# A nanobody against the UPF0102 protein CO149_00475

The target was the UPF0102 protein CO149_00475 from Nitrospirota, possibly a single domain of it, and the binder was a 122-residue nanobody. Residues are numbered sequentially along each chain, not by an antibody scheme. Every structure and every change in binding described here was computed, not measured.

Target sequence: MTTPSQQFGRSAEELAEEWLRKKGYRILERNLRVGRGELDLIAQHHDTLVFIEVKGRRTNQFGGAPYAIDARKKRQIIKLASSYLAQHGLSNQFCRFDVILIAGTTQGSPKLTHLEQAFEVSSSDWQW

Starting nanobody: QVQLQESGGGLVQAGGSLRLSCAVSGSISGISAMGWYRQAPGKQREFVASIDDDGNTYYRDSVKGRFTISRDNAKNTVYLQMNSLKPEDTAVYYCNALLQDRNNPNVGEFYWGQGTQVTVSS

In silico complex, binder last:
Amino acid sequence: MTTPSQQFGRSAEELAEEWLRKKGYRILERNLRVGRGELDLIAQHHDTLVFIEVKGRRTNQFGGAPYAIDARKKRQIIKLASSYLAQHGLSNQFCRFDVILIAGTTQGSPKLTHLEQAFEVSSSDWQW
Amino acid sequence: QVQLQESGGGLVQAGGSLRLSCAVSGSISGISAMGWYRQAPGKQREFVASIDDDGNTYYRDSVKGRFTISRDNAKNTVYLQMNSLKPEDTAVYYCNALLQDRNNPNVGEFYWGQGTQVTVSS
């Protein structure tokens, strides 16, 4: 019997990785520290570099509307992604920002929802 | 409901080998990948290996070259051959199945077995 607390956080990210691998993604970075922030997953899918935020919940109970990323988190992700792209010389790379939701991480059958292009980034949103 | 039953764990000396099996039963339509995770006492569960329905295999770096995952579709069984075992491989090994939702390709569900203990003594 797995303990619920040991399936926390990082377990959600490893489940997200298994999902992404099956969908043809190649994982490039995991829990990458960029300054004081962290990018959960970075993966390549065809010609697109995908930045993935993973959100896990311990139970599979949902209390409301579909997930919406808050503006502060969106800005943080864009800032960190911009730094990563510059650091690796990838400024001409097609990019996408996804969210993976995993519910019921403390239960026997977690449910995953992959929100492709959870938000769009215009050229004015980049923070080079 | 998908049910997963692991077997093949046990005690082995370092450098030895074990073969884990995971038999799958129940509503198995939609299984797109199967794999193995492991958890040592006081540690977080970690990925070990997986194989998808196209036959692609993936391994944690620390087990590449020592472990081999394979699948027998006729028996609905996945195997993990573990060679050159080290004490750090000691853990409970869990079989896992990923099911993709038939109606929504962006939704999936994970099923776990009860685990089998692998103990590697030096």
């Amino acid at each position: 019997m797995t303990t619920p607390s040991q399936q926390f956080g990082r377990s959600a990210e490893e489940l997200a990785e298994e999902w992404l691998r099956k969908k043809g993604y190649r994982i490039l970075e995991r829990n990458l520290r960029v300054g004081r922030g962290e990018l959960d997953l970075i993966a390549q899918h065809h010609d697109t570099l995908v930045f993935i935020e993973v959100k896990g919940r311990r139970t599979n109970q949902f209390g409301g509307a579909p997930y919406a990323i808050d503006a502060r988190k969106k800005r943080q992700i864009i800032k960190l992604a911009s730094s990563y792209l510059a650091q690796h010389g990838l400024s001409n790379q097609f990019c996408r920002f996804d969210v993976i939701l995993i519910a019921g991480t403390t239960q026997g059958s977690p449910k995953l929802t992959h929100l492709e292009q959870a938000f769009e980034v215009s050229s004015s949103d980049w923070q080079w | 409901q998908v049910q997963l039953q692991e077997s093949g764990g046990g005690l082995v000396q370092a450098g030895g080998s074990l073969r884990l099996s995971c038999a799958v039963s129940g509503s198995i339509s939609g299984i797109s990948a199967m794999g193995w995770y492991r958890q040592a006492p006081g540690k977080q569960r970690e990925f070990v290996a997986s194989i998808d329905d196209d036959g692609n295999t993936y391994y944690r770096d620390s087990v590449k070259g020592r472990f081999t995952i394979s699948r027998d579709n006729a028996k609905n069984t996945v195997y993990l051959q573990m060679n050159s075992l080290k004490p750090e491989d000691t853990a409970v090994y869990y079989c896992n199945a990923l099911l993709q939702d038939r109606n929504n390709p962006n939704v999936g569900e994970f099923y776990w077995g009860q685990g089998t203990q692998v103990t590697v003594s030096s």

The starting design lay across a target helix and a neighbouring strand. Its framework, CDR1 and CDR2 met the helix between R10 and K22, while CDR3 ran along the target's S109 to H114, pairing backbone with backbone and also reaching the helix. Each variant was compared with the parent sequence, the best design up to that point.

## D52Y and N106M

The binder's D52 rested against the target's K22, and N106 lay on the target's H114, sharing a backbone hydrogen bond with it. The variant came out far behind in the prediction. No reliable binding geometry emerged, and neither replacement could be singled out.

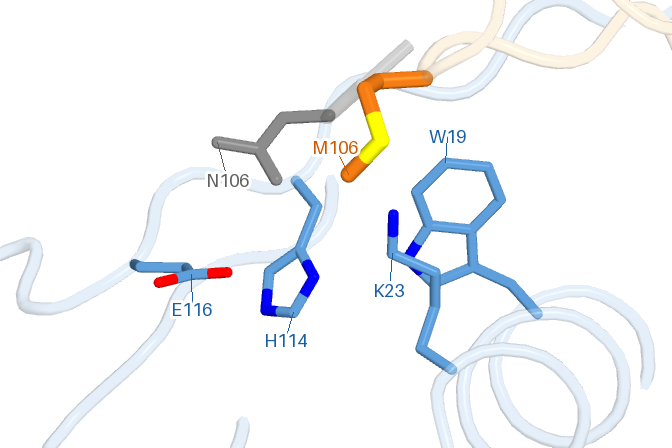
N106M overlaid on the parent pose near the target's W19, K23 and H114, with the old side chain gray, the new one orange and target residues blue. These views use one predicted model apiece and draw its polar contacts as dashes; only those that persist from model to model count as bonds in the text.

## M34V and Q100D

In the binder, M34 had no lasting target contact, and Q100 only grazed the target's W19 and K23. The pair was predicted to improve binding and was carried forward. D100 formed a salt bridge with the target's K23, V34 remained out of contact, and the binder's S50 replaced Y37 as hydrogen-bond partner to the target's E18. The new charge pair was a plausible cause, though an indirect effect of V34 could not be excluded.

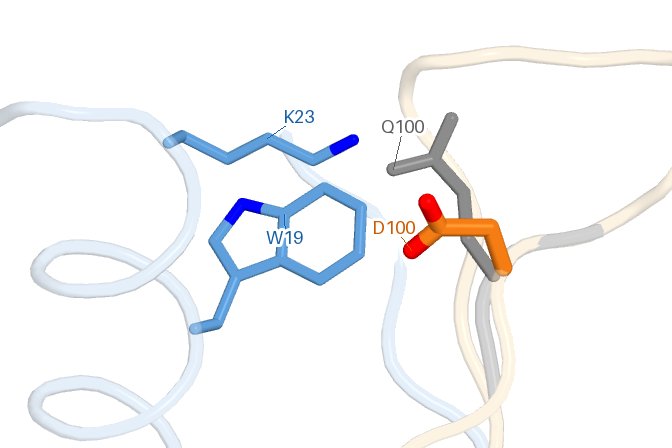
Q100D beside the target's W19 and K23.

## N106R and G108D

The binder's N106 and G108 made backbone hydrogen bonds to the target's H114 and L112, respectively. Introducing both charges was predicted to destabilize the complex severely. The model could not place the nanobody with confidence, perhaps because the strand pairing was disturbed.

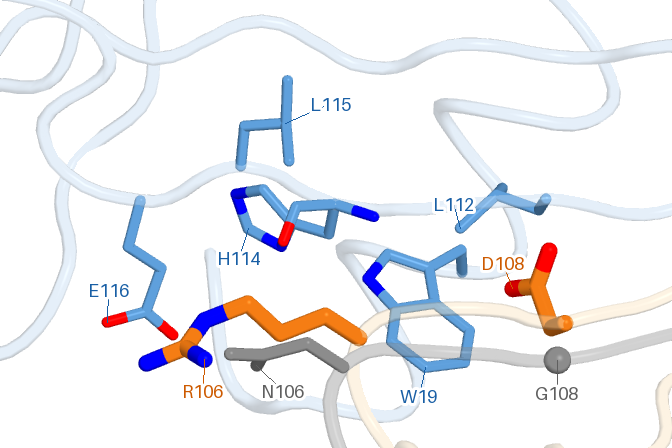
N106R and G108D overlaid on the parent pose near the target's L112, H114 and E116.

## S32K

S32, in CDR1, sat against the target's K22. Lysine here was predicted to impair binding greatly, and no dependable pose was found. A long, positive side chain beside a target lysine probably brought repulsion, crowding or both.

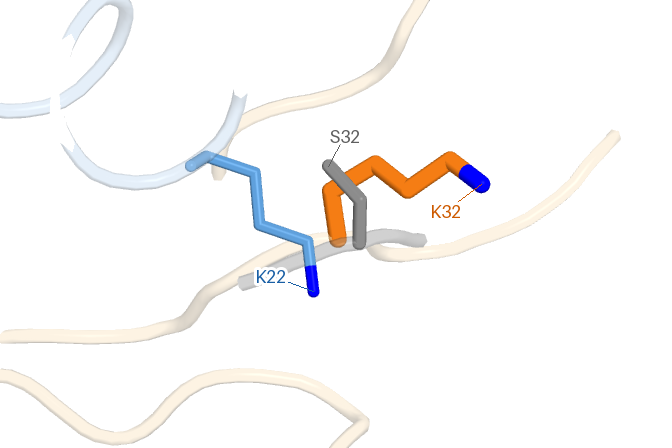
S32K next to the target's K22.

## G108A and F110E

The binder's G108 paired with the target's L112, while F110 packed against the target's L15, E18 and L112 and bonded through its backbone to P110. This variant fell far behind in the prediction, with no credible pose. Glutamate would bring charge into a largely nonpolar site beside the target's E18, although alanine may also have contributed.

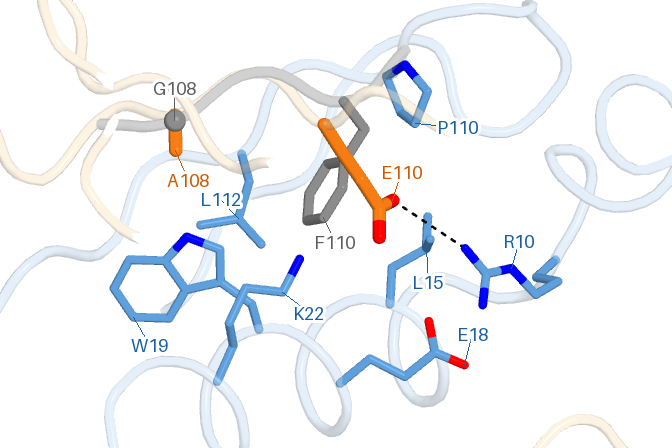
G108A and F110E among the target's L15, E18, W19 and L112.

## G108S

Here the binder's G108, backbone partner of the target's L112, was replaced alone. The prediction was a large destabilization of the complex, with no trustworthy arrangement of the chains. Serine can make the same backbone bond, so the position probably lacked room for a side chain or required a conformation that glycine adopts most easily.

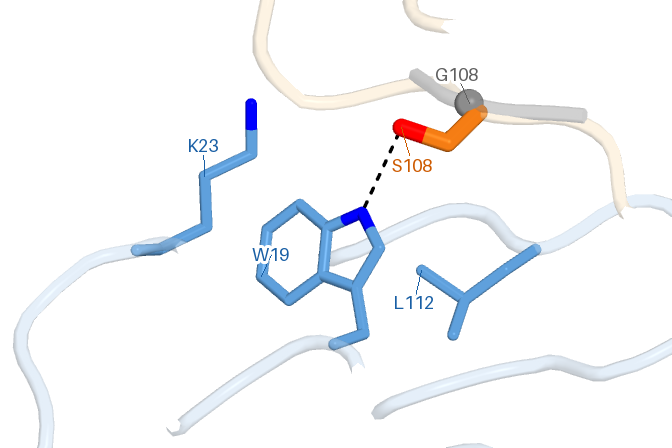
G108S near the target's W19, K23 and L112.

## F110V

The ring of the binder's F110 spanned the target's L15, E18 and L112. Valine came out far behind in the prediction. It kept the target's L15 and the backbone bond to P110 but reached neither E18 nor L112, and the binder's L98 and E109 also lost contacts. A small hydrophobic group apparently could not bridge helix and strand.

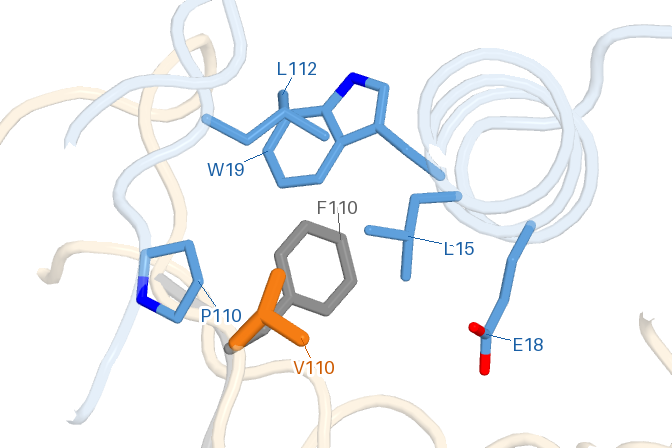
F110V with the target's L15, E18, P110 and L112.

## D52L

D52, in CDR2, lay against the target's K22 without forming a salt bridge. Leucine was predicted to stabilize the complex and entered the parent sequence. It only brushed the target's E18, R21 and K22, and the binder's D100 lost its bridge to K23, so the contacts did not explain the gain. Removing a partly buried carboxylate near the target's E18 may have helped.

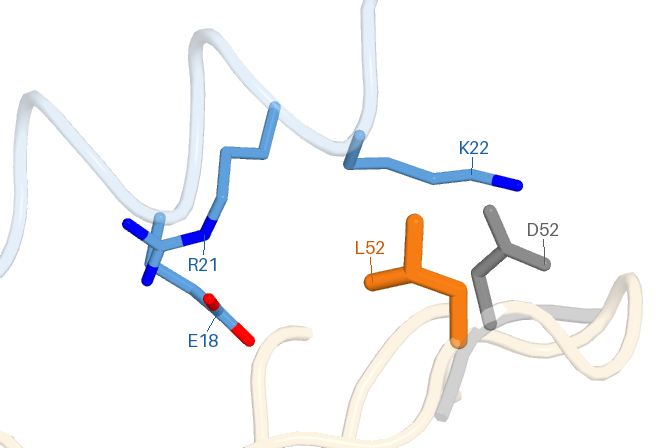
D52L facing the target's E18, R21 and K22.

## F110K and Y111T

The binder's F110 now packed against the target's L15, E18, P110 and L112, and Y111 rested on the target's S109. Binding was predicted to be badly impaired, and the nanobody found no convincing position. Losing two aromatic side chains together left their shares unresolved.

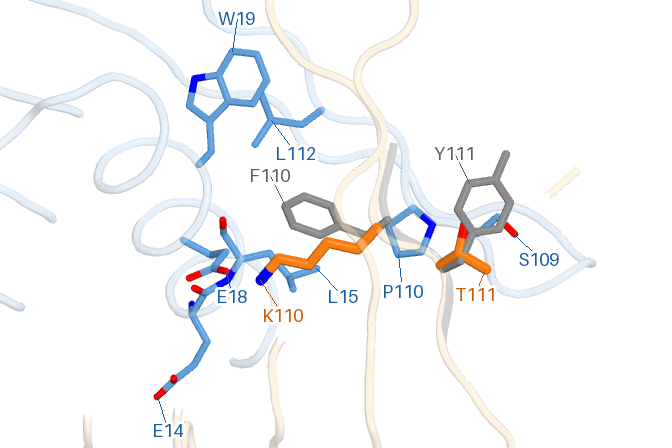
F110K and Y111T overlaid on the parent pose near the target's L15, S109, P110 and L112.

## L52T and E109Y

Both old residues made only glancing contacts: L52 with the target's E18, R21 and K22, and E109 with its P110 and K111. Predicted binding was essentially unchanged, so the parent sequence stayed. T52 packed against the target's K22, Y109 against its K111, and the binder's D100 regained the bridge to K23. The replacements may have been neutral or may have offset each other.

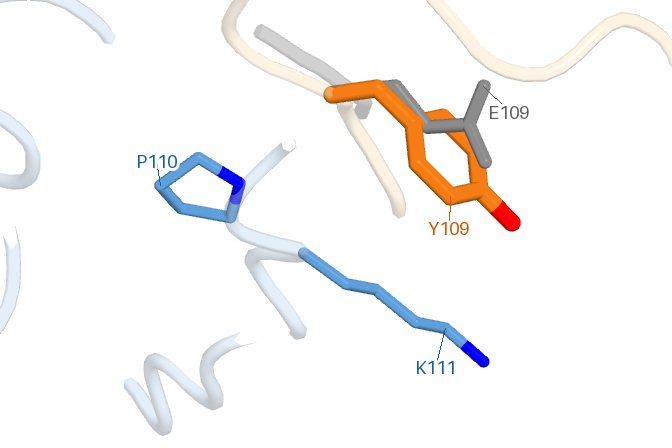
E109Y beside the target's P110 and K111.

## D53S and E109Y

The binder's D53 formed a salt bridge with the target's K22, while E109 just reached the target's P110 and K111. This combination came out ahead in the prediction and became the parent sequence. S53 made no persistent contact, but the binder's D100 took over the bridge to K22 and L98 gained contact with the target's E18. Y109 packed against the target's K111, as an aromatic ring can along a lysine's hydrocarbon stem. Neither replacement was tested alone, so the credit belonged to the pair.

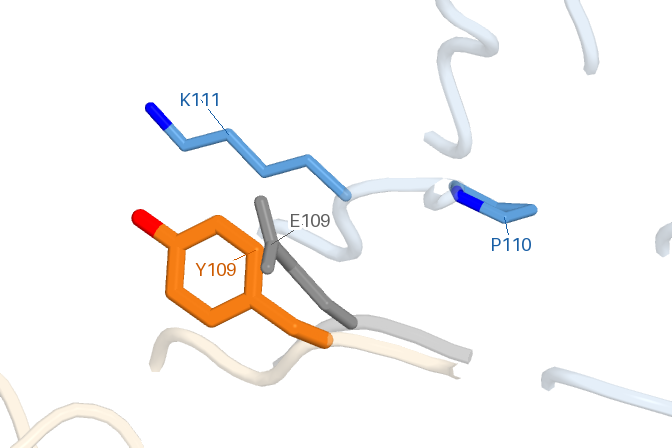
E109Y with the target's P110 and K111.

## F110K

The binder's F110, nestled among the target's L15, E18, P110 and L112, was changed by itself. Lysine was predicted to destabilize the complex greatly, leaving no well-defined pose. Any attraction to the target's E18 apparently could not repay the loss of the ring and the burial of a charge.

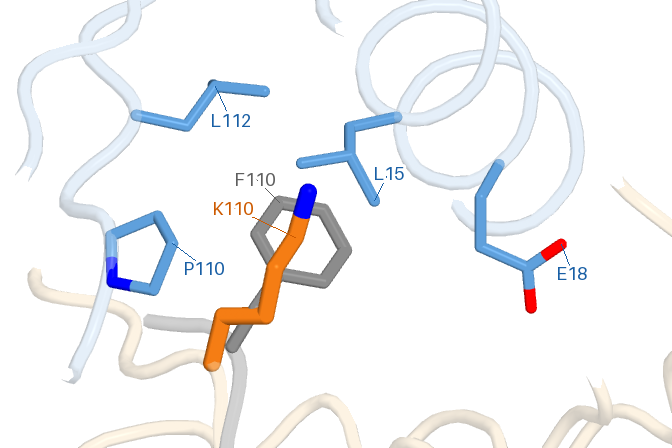
F110K overlaid on the parent pose among the target's L15, E18, P110 and L112.

## L52Q and F110Y

In this parent sequence L52 packed against the target's K22, and F110 still bridged helix and strand. The variant finished far behind in the prediction, with its placement uncertain. Both replacements added polarity, and burying a tyrosine hydroxyl can be costly, but their effects were not separated.

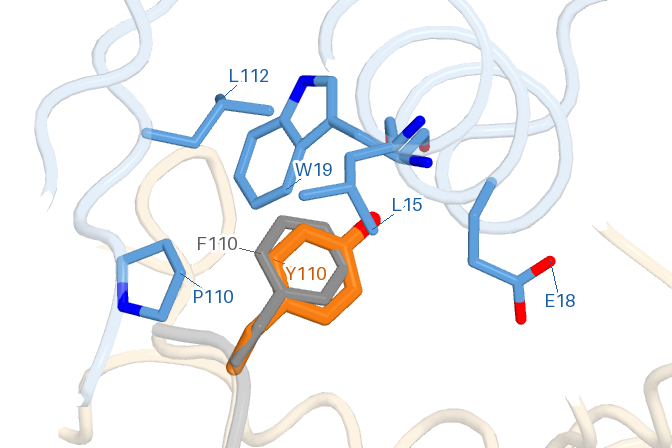
F110Y overlaid on the parent pose near the target's L15, E18, W19 and L112.

## L98P and G108M

The binder's L98 lay across the target's E18, W19 and K22, and G108 paired with the target's L112. A severe impairment of binding was predicted, and no reliable complex formed in the model. Proline could have distorted the base of CDR3, while methionine put bulk where even serine had been disfavored.

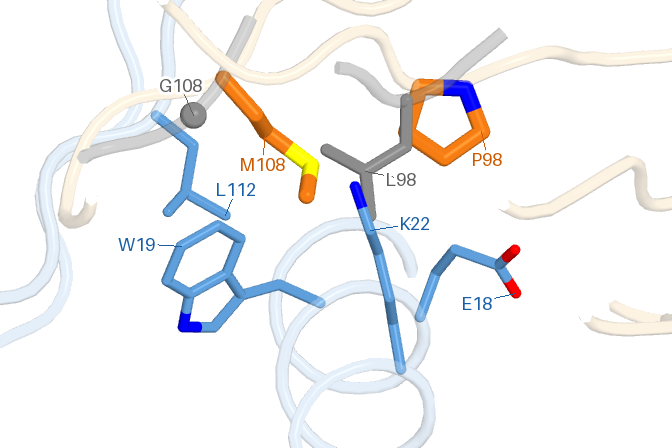
L98P and G108M near the target's E18, W19, K22 and L112.

## G30R and T57P

Neither G30 in CDR1 nor T57 in CDR2 touched the target consistently. The variant came out about level in the prediction and was not kept. Both new residues also stayed clear of the target, which probably explained why such different side chains were tolerated.

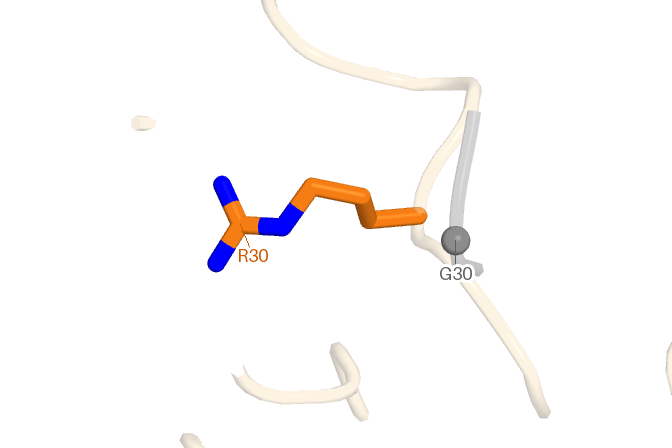
G30R, with no target residue close enough to be drawn.

## L98W and F110W

The binder's L98 covered the target's E18, W19 and K22, with F110 alongside on its L15, E18, P110 and L112. Two tryptophans were predicted to destabilize the complex markedly. Their contacts were nonetheless broader: W98 added the target's L15 and L112, and W110 reached its I102 and K111. However, W110 lost the target's E18 and the backbone bond to P110, and the binder's Y111 left S109. The larger rings may have pushed CDR3 out of its close fit.

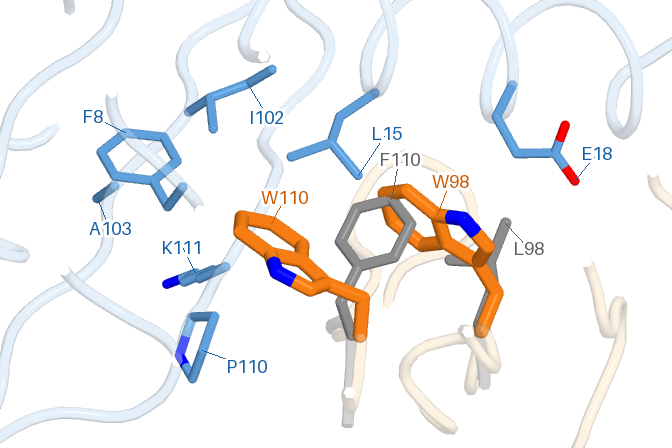
L98W and F110W near the target's L15, E18, I102, P110 and K111.

## G108L and F110Y

The binder's G108 and F110 held backbone hydrogen bonds to the target's L112 and P110, respectively. Replacing both put the variant far behind in the prediction, without a dependable pose. Given the serine result, leucine at 108 could have sufficed, so this said little about tyrosine.

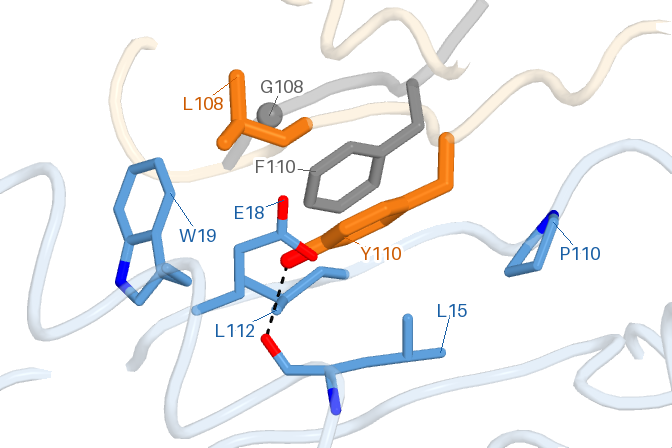
G108L and F110Y near the target's L15, W19, P110 and L112.

## V107W and Y111S

The binder's V107 packed against the target's K111, and Y111 against its S109. The pair was predicted to impair binding heavily. The nanobody shifted, W107 only skimmed the target's W19 and L112, and S111 made no lasting contact. Added bulk at one position, lost packing at the other, or both may have dislodged the loop.

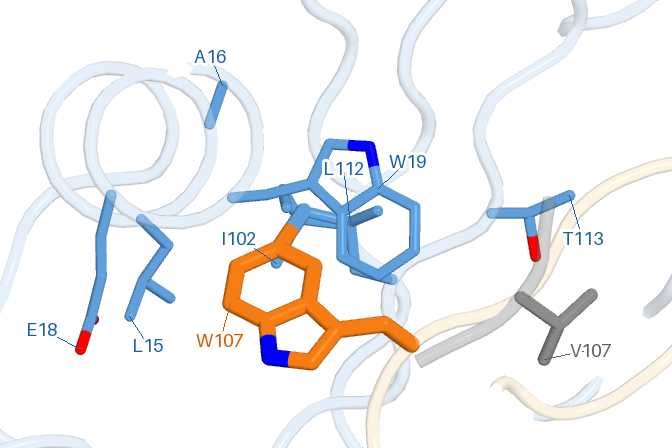
V107W near the target's L15, W19 and L112.

## What the target favored

The best design carried M34V, D52L, D53S, Q100D and E109Y. It came out far ahead of the start in the prediction, with a confidently modelled interface.

Best nanobody: QVQLQESGGGLVQAGGSLRLSCAVSGSISGISAVGWYRQAPGKQREFVASILSDGNTYYRDSVKGRFTISRDNAKNTVYLQMNSLKPEDTAVYYCNALLDDRNNPNVGYFYWGQGTQVTVSS

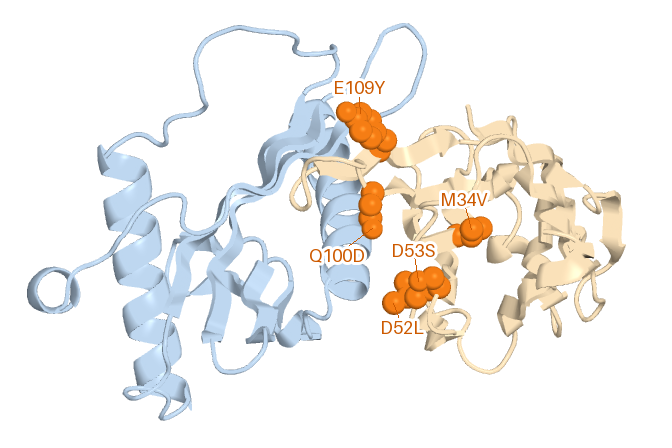
The whole final complex, with the target pale blue, the binder pale orange and side chains that differ from the start as orange spheres.

The predictions favored an intact CDR3 strand, with binder positions 106, 108 and 110 bonded to the backbone of the target's H114, L112 and P110. The clearest preferences were glycine at 108 and phenylalanine at 110, whose ring joined the target's L15 and L112. Every variant altering either fell far behind, including single replacements with serine at 108 and valine or lysine at 110. The binder's L98, N106, V107 and Y111 also appeared worth keeping, though they were changed only in pairs.

Around the target's K22, the predictions favored a small residue over lysine at binder position 32 and leucine over aspartate at 52. Aspartate at 100, able to reach the target's K22 or K23, and tyrosine at 109, lying on its K111, both suited the site, though each arrived with another replacement. The things to avoid were positive charge beside the target's K22, any side chain at binder position 108, and bulk that added contacts at the expense of backbone pairing.